Designing a nanobody against a bacterial nitrate transporter ATPase

The target is the bacterial nitrate ABC transporter, ATPase subunits C and D, or possibly one domain of it.

Target sequence: MSSFVEIKGIEKEFNLQDGNKNIVLKEINLDIKQGDFISLIGHSGCGKSTLLNIVAGLEKPTEGSVKVDGQLVKQPFRDRMVVFQNYSLLPWLTAWENIALFVNKAMPRKSTHERNQIIASHLEMVGLKDAANKKPSQLSGGMKQRVALARALAIQPKLLLLDEPFGALDALTRGSLQIELMRICNICHITTIMVTHDIDEALLLSDQVVMLNNGPAATIGQVLDVPLEHPRSIDMMNDPKYHVLRHEMMQFLQNQERAKYSQV

Starting nanobody, numbered sequentially along the chain: QVQLVESGGGLVQAEGSLRLSCLVSGDYSSVFAMGWYRQAPGKQREFVARILPAGNIKYADSVRGRFTISKDNSKKTLYLQMGSLQPEDTAVYYCRLDSSGAYWGQGTQVTVSS

Predicted starting complex, target first:
Amino acid sequence: MSSFVEIKGIEKEFNLQDGNKNIVLKEINLDIKQGDFISLIGHSGCGKSTLLNIVAGLEKPTEGSVKVDGQLVKQPFRDRMVVFQNYSLLPWLTAWENIALFVNKAMPRKSTHERNQIIASHLEMVGLKDAANKKPSQLSGGMKQRVALARALAIQPKLLLLDEPFGALDALTRGSLQIELMRICNICHITTIMVTHDIDEALLLSDQVVMLNNGPAATIGQVLDVPLEHPRSIDMMNDPKYHVLRHEMMQFLQNQERAKYSQV
Amino acid sequence: QVQLVESGGGLVQAEGSLRLSCLVSGDYSSVFAMGWYRQAPGKQREFVARILPAGNIKYADSVRGRFTISKDNSKKTLYLQMGSLQPEDTAVYYCRLDSSGAYWGQGTQVTVSS
Repeated sequence: MSSFVEIKGIEKEFNLQDGNKNIVLKEINLDIKQGDFISLIGHSGCGKSTLLNIVAGLEKPTEGSVKVDGQLVKQPFRDRMVVFQNYSLLPWLTAWENIALFVNKAMPRKSTHERNQIIASHLEMVGLKDAANKKPSQLSGGMKQRVALARALAIQPKLLLLDEPFGALDALTRGSLQIELMRICNICHITTIMVTHDIDEALLLSDQVVMLNNGPAATIGQVLDVPLEHPRSIDMMNDPKYHVLRHEMMQFLQNQERAKYSQV
Repeated sequence: QVQLVESGGGLVQAEGSLRLSCLVSGDYSSVFAMGWYRQAPGKQREFVARILPAGNIKYADSVRGRFTISKDNSKKTLYLQMGSLQPEDTAVYYCRLDSSGAYWGQGTQVTVSS
């Protein structure tokens, strides 16, 4: 299969209040294979989240187009599910009810029993069976993230989009959830795009890392293949390939920092 | 706690058919993914097929079009209908269930003679 997600000629600019234009992305071209996990990496403000939102249909590109499974992206749709850093859980609904809202809308022809089994299986998969009746105010940040992930996956989207999904979590919780995400993506064979600042997180989870140049008018600087064997764990640090890949990413980011100072 | 019992293996001639069954005991309501793997002697265990809670199915390329995975929720049973069997399909076939963790059956031998 040649390409499942086609990002072609994407350019994005915003009009500022003073009448000037802020060009955030320029000439972005990227093809993603079905089932691949891709990370977008770059310095803060380089347009990573803007690109993710364009792929989601939440942001309209100024130029260019995105296709997913052969269909042009014009607006948000359930085939492309976003897990935001802020979780976006409905605070008056329990964990169960947050997932049920999506499942009931997406699967009206399934019986109530079948839908309930889907909800239960996704809560179990993220380890929250015993928290099903808790509202978001009763959940830790890690638990809220697991509910958001379960909700997104319960309707079997074609594309999973993750916007800094582990950014607010302590190191132990982050590590646990990263391993679970890797297992889930492998089982589901779901195409995934993740925005992150964390180099080691990208190497743990990704088949490719897409590194964006600094803004304004950010372009793709480098696309790095990650040929580390699955399943991955912290033991990947014993593989010489890990250190070569990590060094290459660090060098890219350092060169971006040096270029910033040279322009000042 | 979940336990998996496979059945339906045996000896069959090339081009023949077999149906494997996997009975799930324990908390079936929490089952996320159900699938089949196989392992030939001296080789690594390889993916064959899996089915997700809403019915999405994936097959390995080597079995696509010849094997059919299905489930019967009322009987808590996973099936693998294997058709057009070839000697290369000879292996121990394992049922796998994913929930918060992974569970494996003990396996059932399938032998395809030429």

Every structure and outcome here is a computer prediction, and no binding has been measured.

The first mutant, Ser30Thr in CDR1, scores above the starting design. The serine lies against the target's Glu124 and hydrogen-bonds to its Lys129, while the threonine packs against both without that bond. The extra methyl group may simply fit this helix surface more snugly. This mutant becomes the current lead.

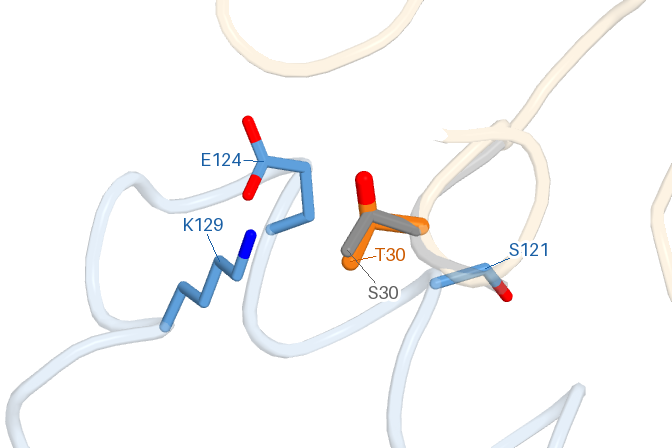
Ser30Thr near Ser121, Glu124 and Lys129, with the old side chain in gray, the new one in orange and target residues in blue. Dashes in these pictures mark polar contacts in a single prediction; only those that persist from model to model count as bonds in the text.

Pro53Val + Ala54Gly + Lys58Ala, all in CDR2, is predicted to be helpful. Proline touches the target's Ile118, Ser121 and His122, and valine trades His122 for Gln117. Gly54 gives up alanine's side-chain packing but keeps the backbone hydrogen bond to the target's Lys110, while Ala58 largely withdraws from its His189. The binder's Leu52 and Asn56 now reach the target's Gln156, although Asp27 and Thr30 lose touch with Lys129. The loop may be settling into a better fit, but no single substitution can take the credit. All three join the current lead.

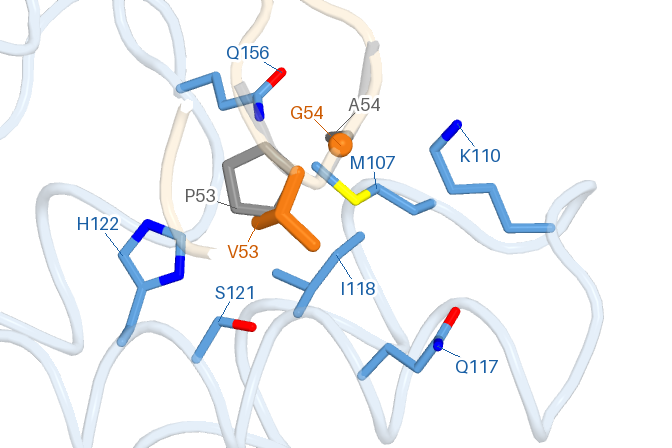
Pro53Val and Ala54Gly, with target residues including Lys110, Gln117, Ile118 and Gln156.

Leu52Phe, also in CDR2, scores below the current lead. Leucine spans the target's Gln156 and Cys188, whereas phenylalanine rests on Ile187 and Cys188. Nearby, the binder's Arg50 loses its hydrogen bond to the Cys188 backbone, and its Phe47 leaves the target's His189. The ring appears to unsettle its neighbors, so leucine stays.

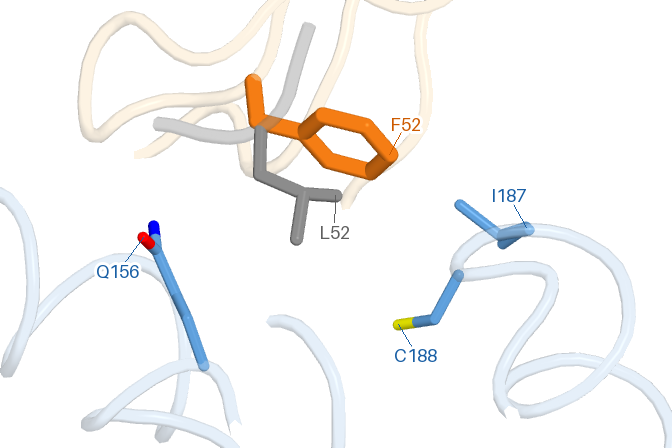
Leu52Phe beside the target's Gln156, Ile187 and Cys188.

With Phe32Pro + Arg50Phe, the design falls far below the current lead, and no reliable binding position is predicted. In the lead, Phe32 of CDR1 covers a largely hydrophobic patch formed by the target's His122, Met125, Ile187 and Cys188. Arg50 of CDR2 hydrogen-bonds to the backbone of the last two. Proline offers less surface and phenylalanine cannot make those bonds, so either substitution could be responsible.

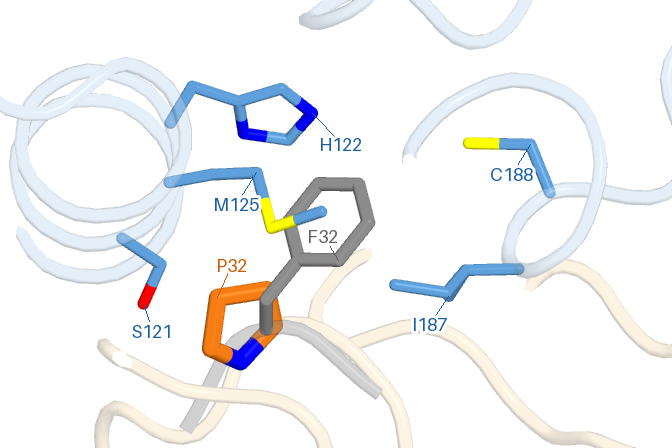
Phe32Pro laid onto the earlier pose, near the target's His122, Met125, Ile187 and Cys188.

Ala33Ser + Leu52Ile is predicted to be harmful. Binder position 33 only grazes the target's Ile187 with either side chain. Ile52 keeps leucine's contact with the target's Cys188 but misses Gln156, and the binder again loses the Arg50 bond to Cys188 and the Phe47 contact with His189. The resemblance to Leu52Phe suggests that leucine's shape matters here as well as its hydrophobicity.

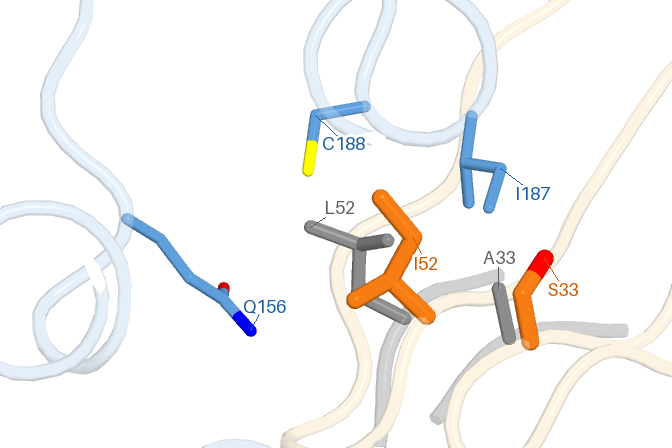
Leu52Ile and Ala33Ser with the target's Gln156, Ile187 and Cys188.

Gly54Ala + Asn56Asp + Gly101Leu scores level with the current lead. The restored Ala54 packs against the target's Met107, Ile118 and Gln156, and Asp56 adds a backbone hydrogen bond to Gln156, though the binder's Leu52 loses that residue. Position 101 in CDR3 makes no lasting contact before or after. The new contacts bring no net gain, and the substitutions are not kept.

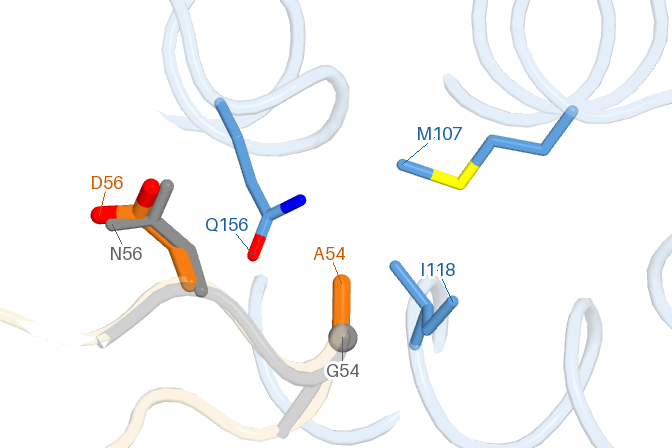
Gly54Ala and Asn56Asp near the target's Met107, Ile118 and Gln156.

The mutant Phe32Asp + Ala58Tyr is predicted to be very harmful. The binder shifts, and Asp32 leaves the hydrophobic patch for a salt bridge with the target's Arg183 and a backbone hydrogen bond to its Gln156. Tyr58 lies against the target's His189, which alanine hardly reaches. Meanwhile, the bonds from the binder's Arg50 to Cys188 and Gly54 to Lys110 disappear. A charged group is probably a poor replacement for a ring buried against methionine and isoleucine.

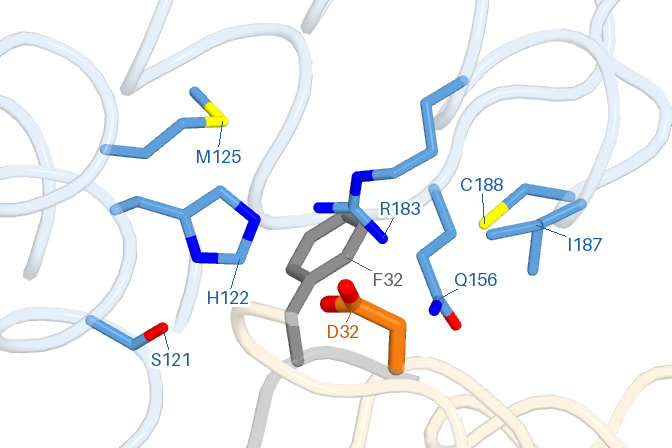
Phe32Asp among target residues including Met125, Gln156, Arg183 and Ile187.

Phe32Leu + Ser100Gly is predicted to be harmless, though no improvement. Leucine covers much of the same target patch, keeping His122, Met125 and Ile187 and exchanging Cys188 for Ser121. In CDR3, Gly100 gives up most of serine's contact with the target's Glu124. An aliphatic side chain seems workable at position 32, at least in this pairing. The current lead is unchanged.

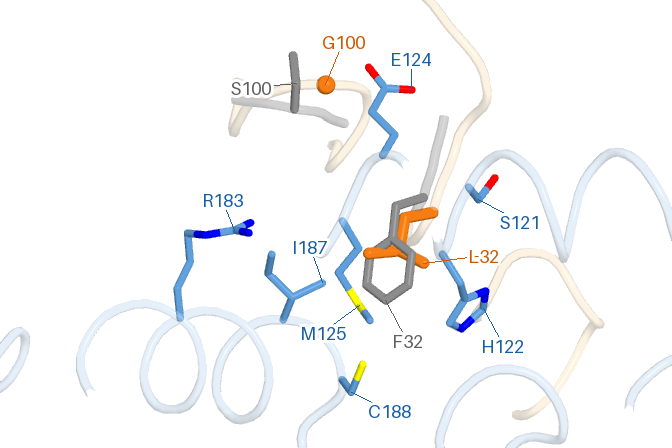
Phe32Leu and Ser100Gly, with target residues including His122, Glu124, Met125 and Ile187.

Ser29Val + Phe32His + Ser99Asp also scores about the same as the current lead and is set aside. His32 stays on the target's Met125 and hydrogen-bonds to both the side chain and backbone of its Ser121, which may make up for leaving Ile187 and Cys188. Binder positions 29 and 99 go from marginal contacts to none that persist.

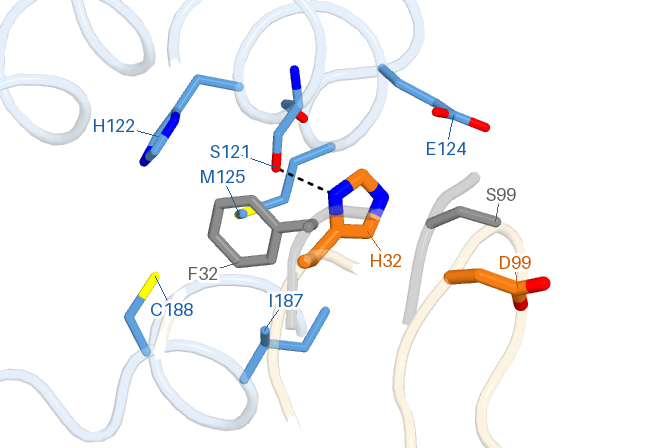
Phe32His and Ser99Asp near the target's Ser121, Glu124 and Met125.

Arg50His + Ser100Tyr scores below the current lead. The nanobody binds in a different position, with His50 on the target's Trp92 and Tyr100 among its Phe77, Arg78, Met81 and Ile155. Histidine is shorter than arginine and may be unable to reach the backbone groups that hold the original arrangement, although the tyrosine could also contribute to the move.

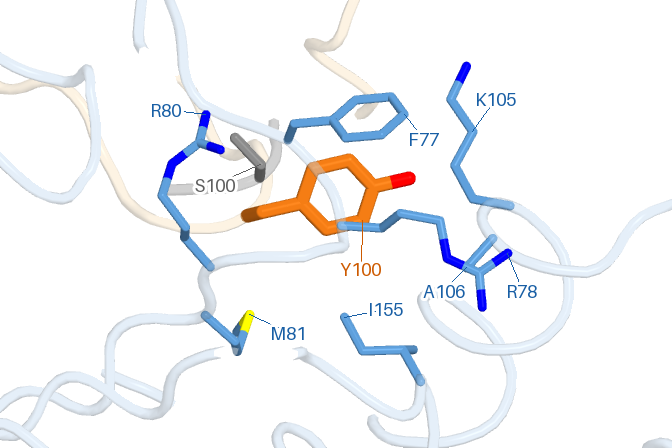
Ser100Tyr with the old binder laid onto the new pose, near the target's Phe77, Arg78, Met81 and Ile155.

Phe32Tyr + Gly54Thr + Asp98Asn lands far below the current lead. Tyr32 keeps the target's Met125 and Ile187, loses His122 and Cys188, and hydrogen-bonds to Arg183. Thr54 retains the backbone bond to the target's Lys110 and adds packing and a hydrogen bond at Gln156. In CDR3, Asn98 rests on the target's Ile187 just as aspartate does. These contacts do not explain so large a drop.

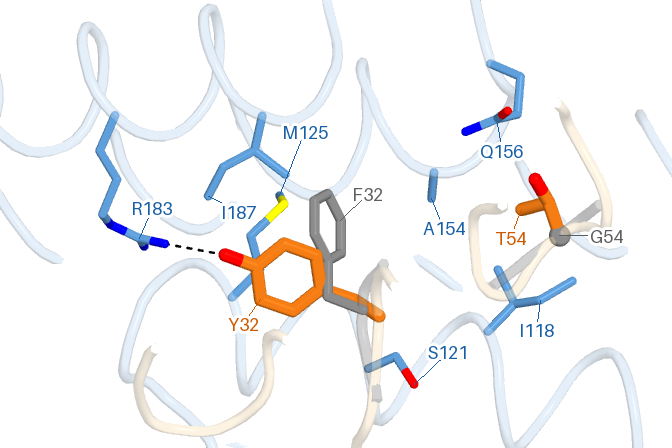
Phe32Tyr and Gly54Thr, with target residues including Ile118, Met125, Gln156 and Arg183.

Thr30His + Arg96Leu + Ser100Tyr is predicted to be harmful. His30 preserves the hydrogen bond that threonine makes to the target's Glu124 in the current lead, and adds packing on Ala120 and Ser121. Leu96 in CDR3 loses arginine's faint contact with the target's Ile187. Tyr100 sits on Glu124 as serine does, so tyrosine here does not necessarily relocate the binder. The binder's Arg50 loses its bond to Ile187, but that also happens in harmless mutants, leaving the cause unclear.

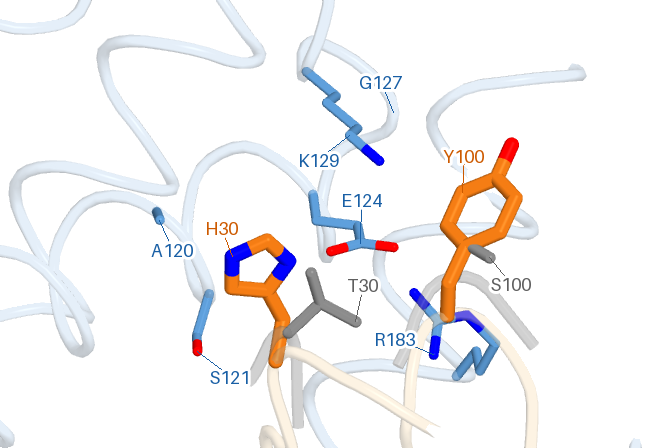
Thr30His and Ser100Tyr near the target's Ala120, Ser121 and Glu124.

For Val31Gln + Phe32Met + Arg50Phe, the predicted effect is severely harmful, and the nanobody finds no convincing placement. Val31 only brushes the target's Ser121 in the lead, but Phe32 and Arg50 both engage its Ile187 and Cys188. Since leucine and histidine are tolerated at 32, suspicion falls more on losing Arg50, without the other substitutions being cleared.

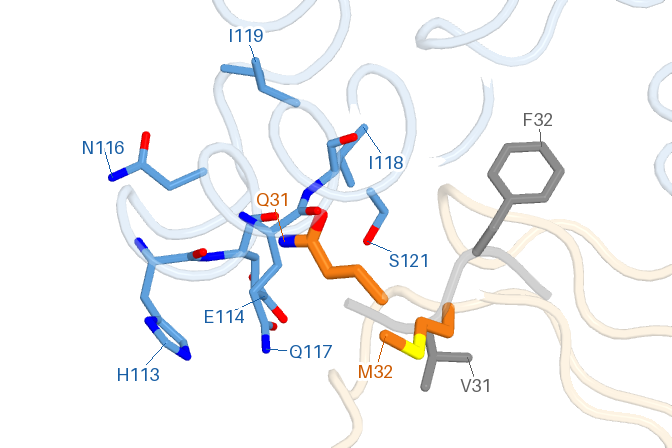
Phe32Met and Val31Gln laid onto the earlier pose, near the target's Gln117, Ile118 and Ser121.

Arg50Asp + Gly101Arg scores far below the current lead, again without a trustworthy pose. Gly101 has no lasting target contact to lose. Aspartate at 50, however, replaces a long hydrogen-bond donor with a short, negatively charged acceptor. That is probably a poor match for the backbone carbonyls of the target's Ile187 and Cys188.

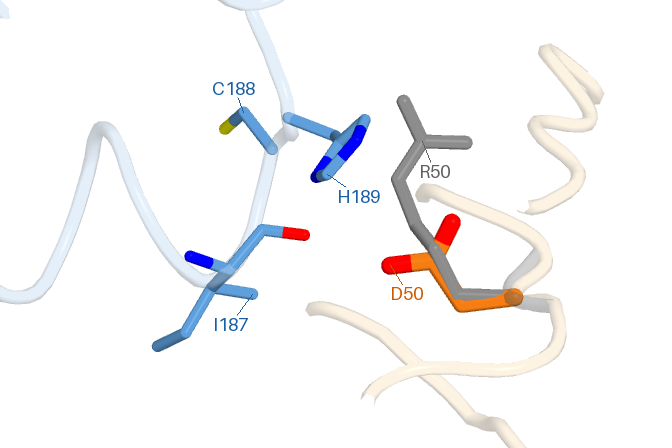
Arg50Asp laid onto the earlier pose, beside the target's Ile187, Cys188 and His189.

Val31Ile + Ser100Gly scores above the current lead. Ile31 only skims the target's Ser121, like valine, and Gly100 draws back from its Glu124. The binder's Ser29 gains a hydrogen bond to Glu124, while Arg50 gives up its bond to Ile187 and keeps the one to Cys188. Small adjustments in CDR1 and CDR3 may be improving the fit, but neither substitution is tested alone. Both are carried into the current lead.

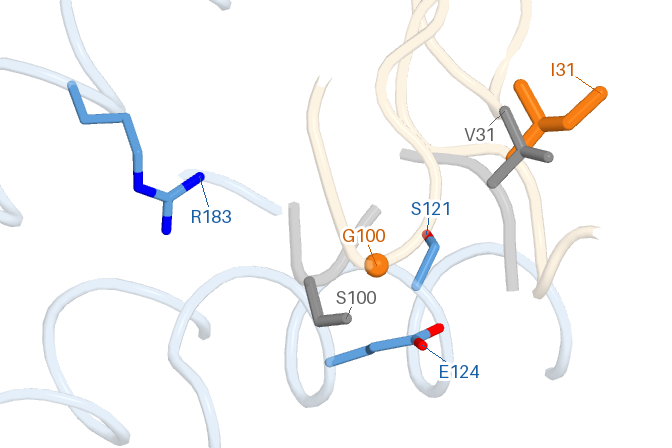
Ser100Gly and Val31Ile with the target's Ser121, Glu124 and Arg183.

Ile57Thr + Asp98Asn is predicted to be strongly harmful. Position 57 in CDR2 makes no lasting contact either way, and Asn98 still packs on the target's Ile187. In CDR1, Ser29 loses its bond to the target's Glu124 and Phe32 slips off His122. Both mutants containing Asn98 fall sharply, which hints that aspartate's charge matters, perhaps through attraction to the target's nearby Arg183.

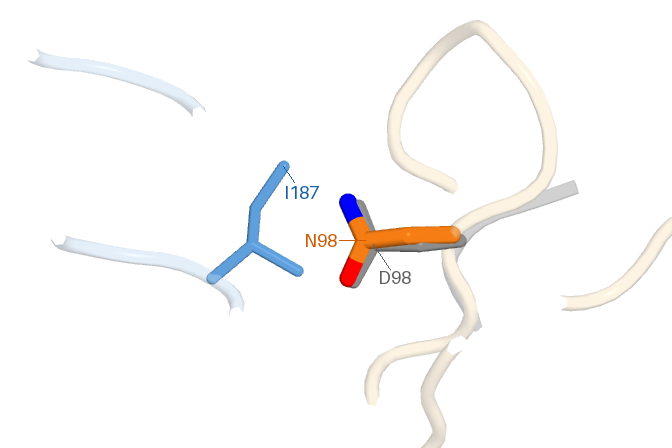
Asp98Asn beside the target's Ile187.

Asn56Gly + Ile57Thr is predicted to be harmless and scores level with the current lead, so it is not adopted. Gly56 replaces asparagine's packing on the target's Gln156 with a backbone hydrogen bond, and Thr57 stays clear of the target. Tolerance of Thr57 here points further toward Asp98Asn as the problem in the previous mutant.

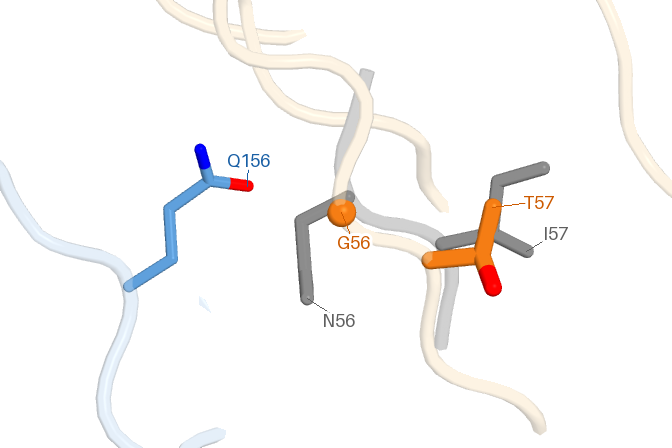
Asn56Gly and Ile57Thr near the target's Gln156.

The best design overall carries Ser30Thr + Val31Ile + Pro53Val + Ala54Gly + Lys58Ala + Ser100Gly. It scores far above the starting nanobody, and its interface is predicted with confidence.

Final sequence: QVQLVESGGGLVQAEGSLRLSCLVSGDYSTIFAMGWYRQAPGKQREFVARILVGGNIAYADSVRGRFTISKDNSKKTLYLQMGSLQPEDTAVYYCRLDSGGAYWGQGTQVTVSS

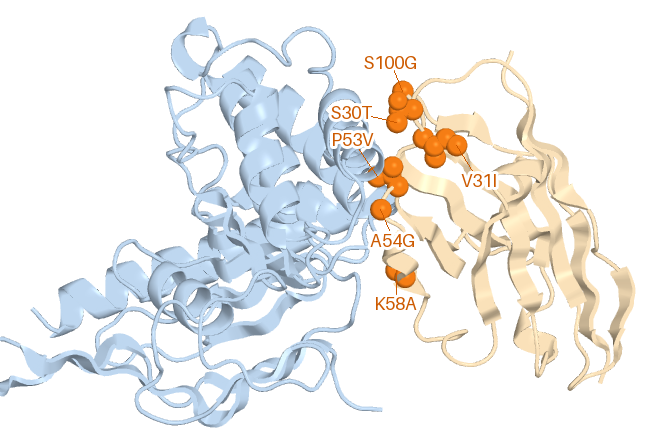
The final complex, with the target in pale blue, the binder in pale orange and side chains that differ from the start as orange spheres.

The predictions favor a binder built around positions 32 and 50. At 32, phenylalanine covers the target's Ser121, His122, Met125, Ile187 and Cys188. Leucine and histidine appear tolerable, while proline, aspartate, tyrosine and methionine occur only in mutants that score far lower. At 50, the preference is for arginine, a long donor that reaches the Cys188 backbone. Every mutant replacing it moves or loses its pose, although each has other substitutions too. Leucine is favored at 52 over bulkier or beta-branched alternatives, and aspartate at 98 over its neutral amide.

Around that core, the favored design has small polar residues at binder positions 29 and 30, facing the target's Glu124 and Ser121. Val53 lies on the target's Gln117 and Ile118, and a small residue at 54 bonds to Lys110 through its backbone. The framework contributes too, with Phe47 on the target's His189, Gln44 on Glu229 and Arg64 bonded to Gln34. Binder positions 56 and 57 look forgiving. The predictions argue against adding bulk or polar contacts at the expense of the hydrophobic patch or the bond from Arg50 to Cys188.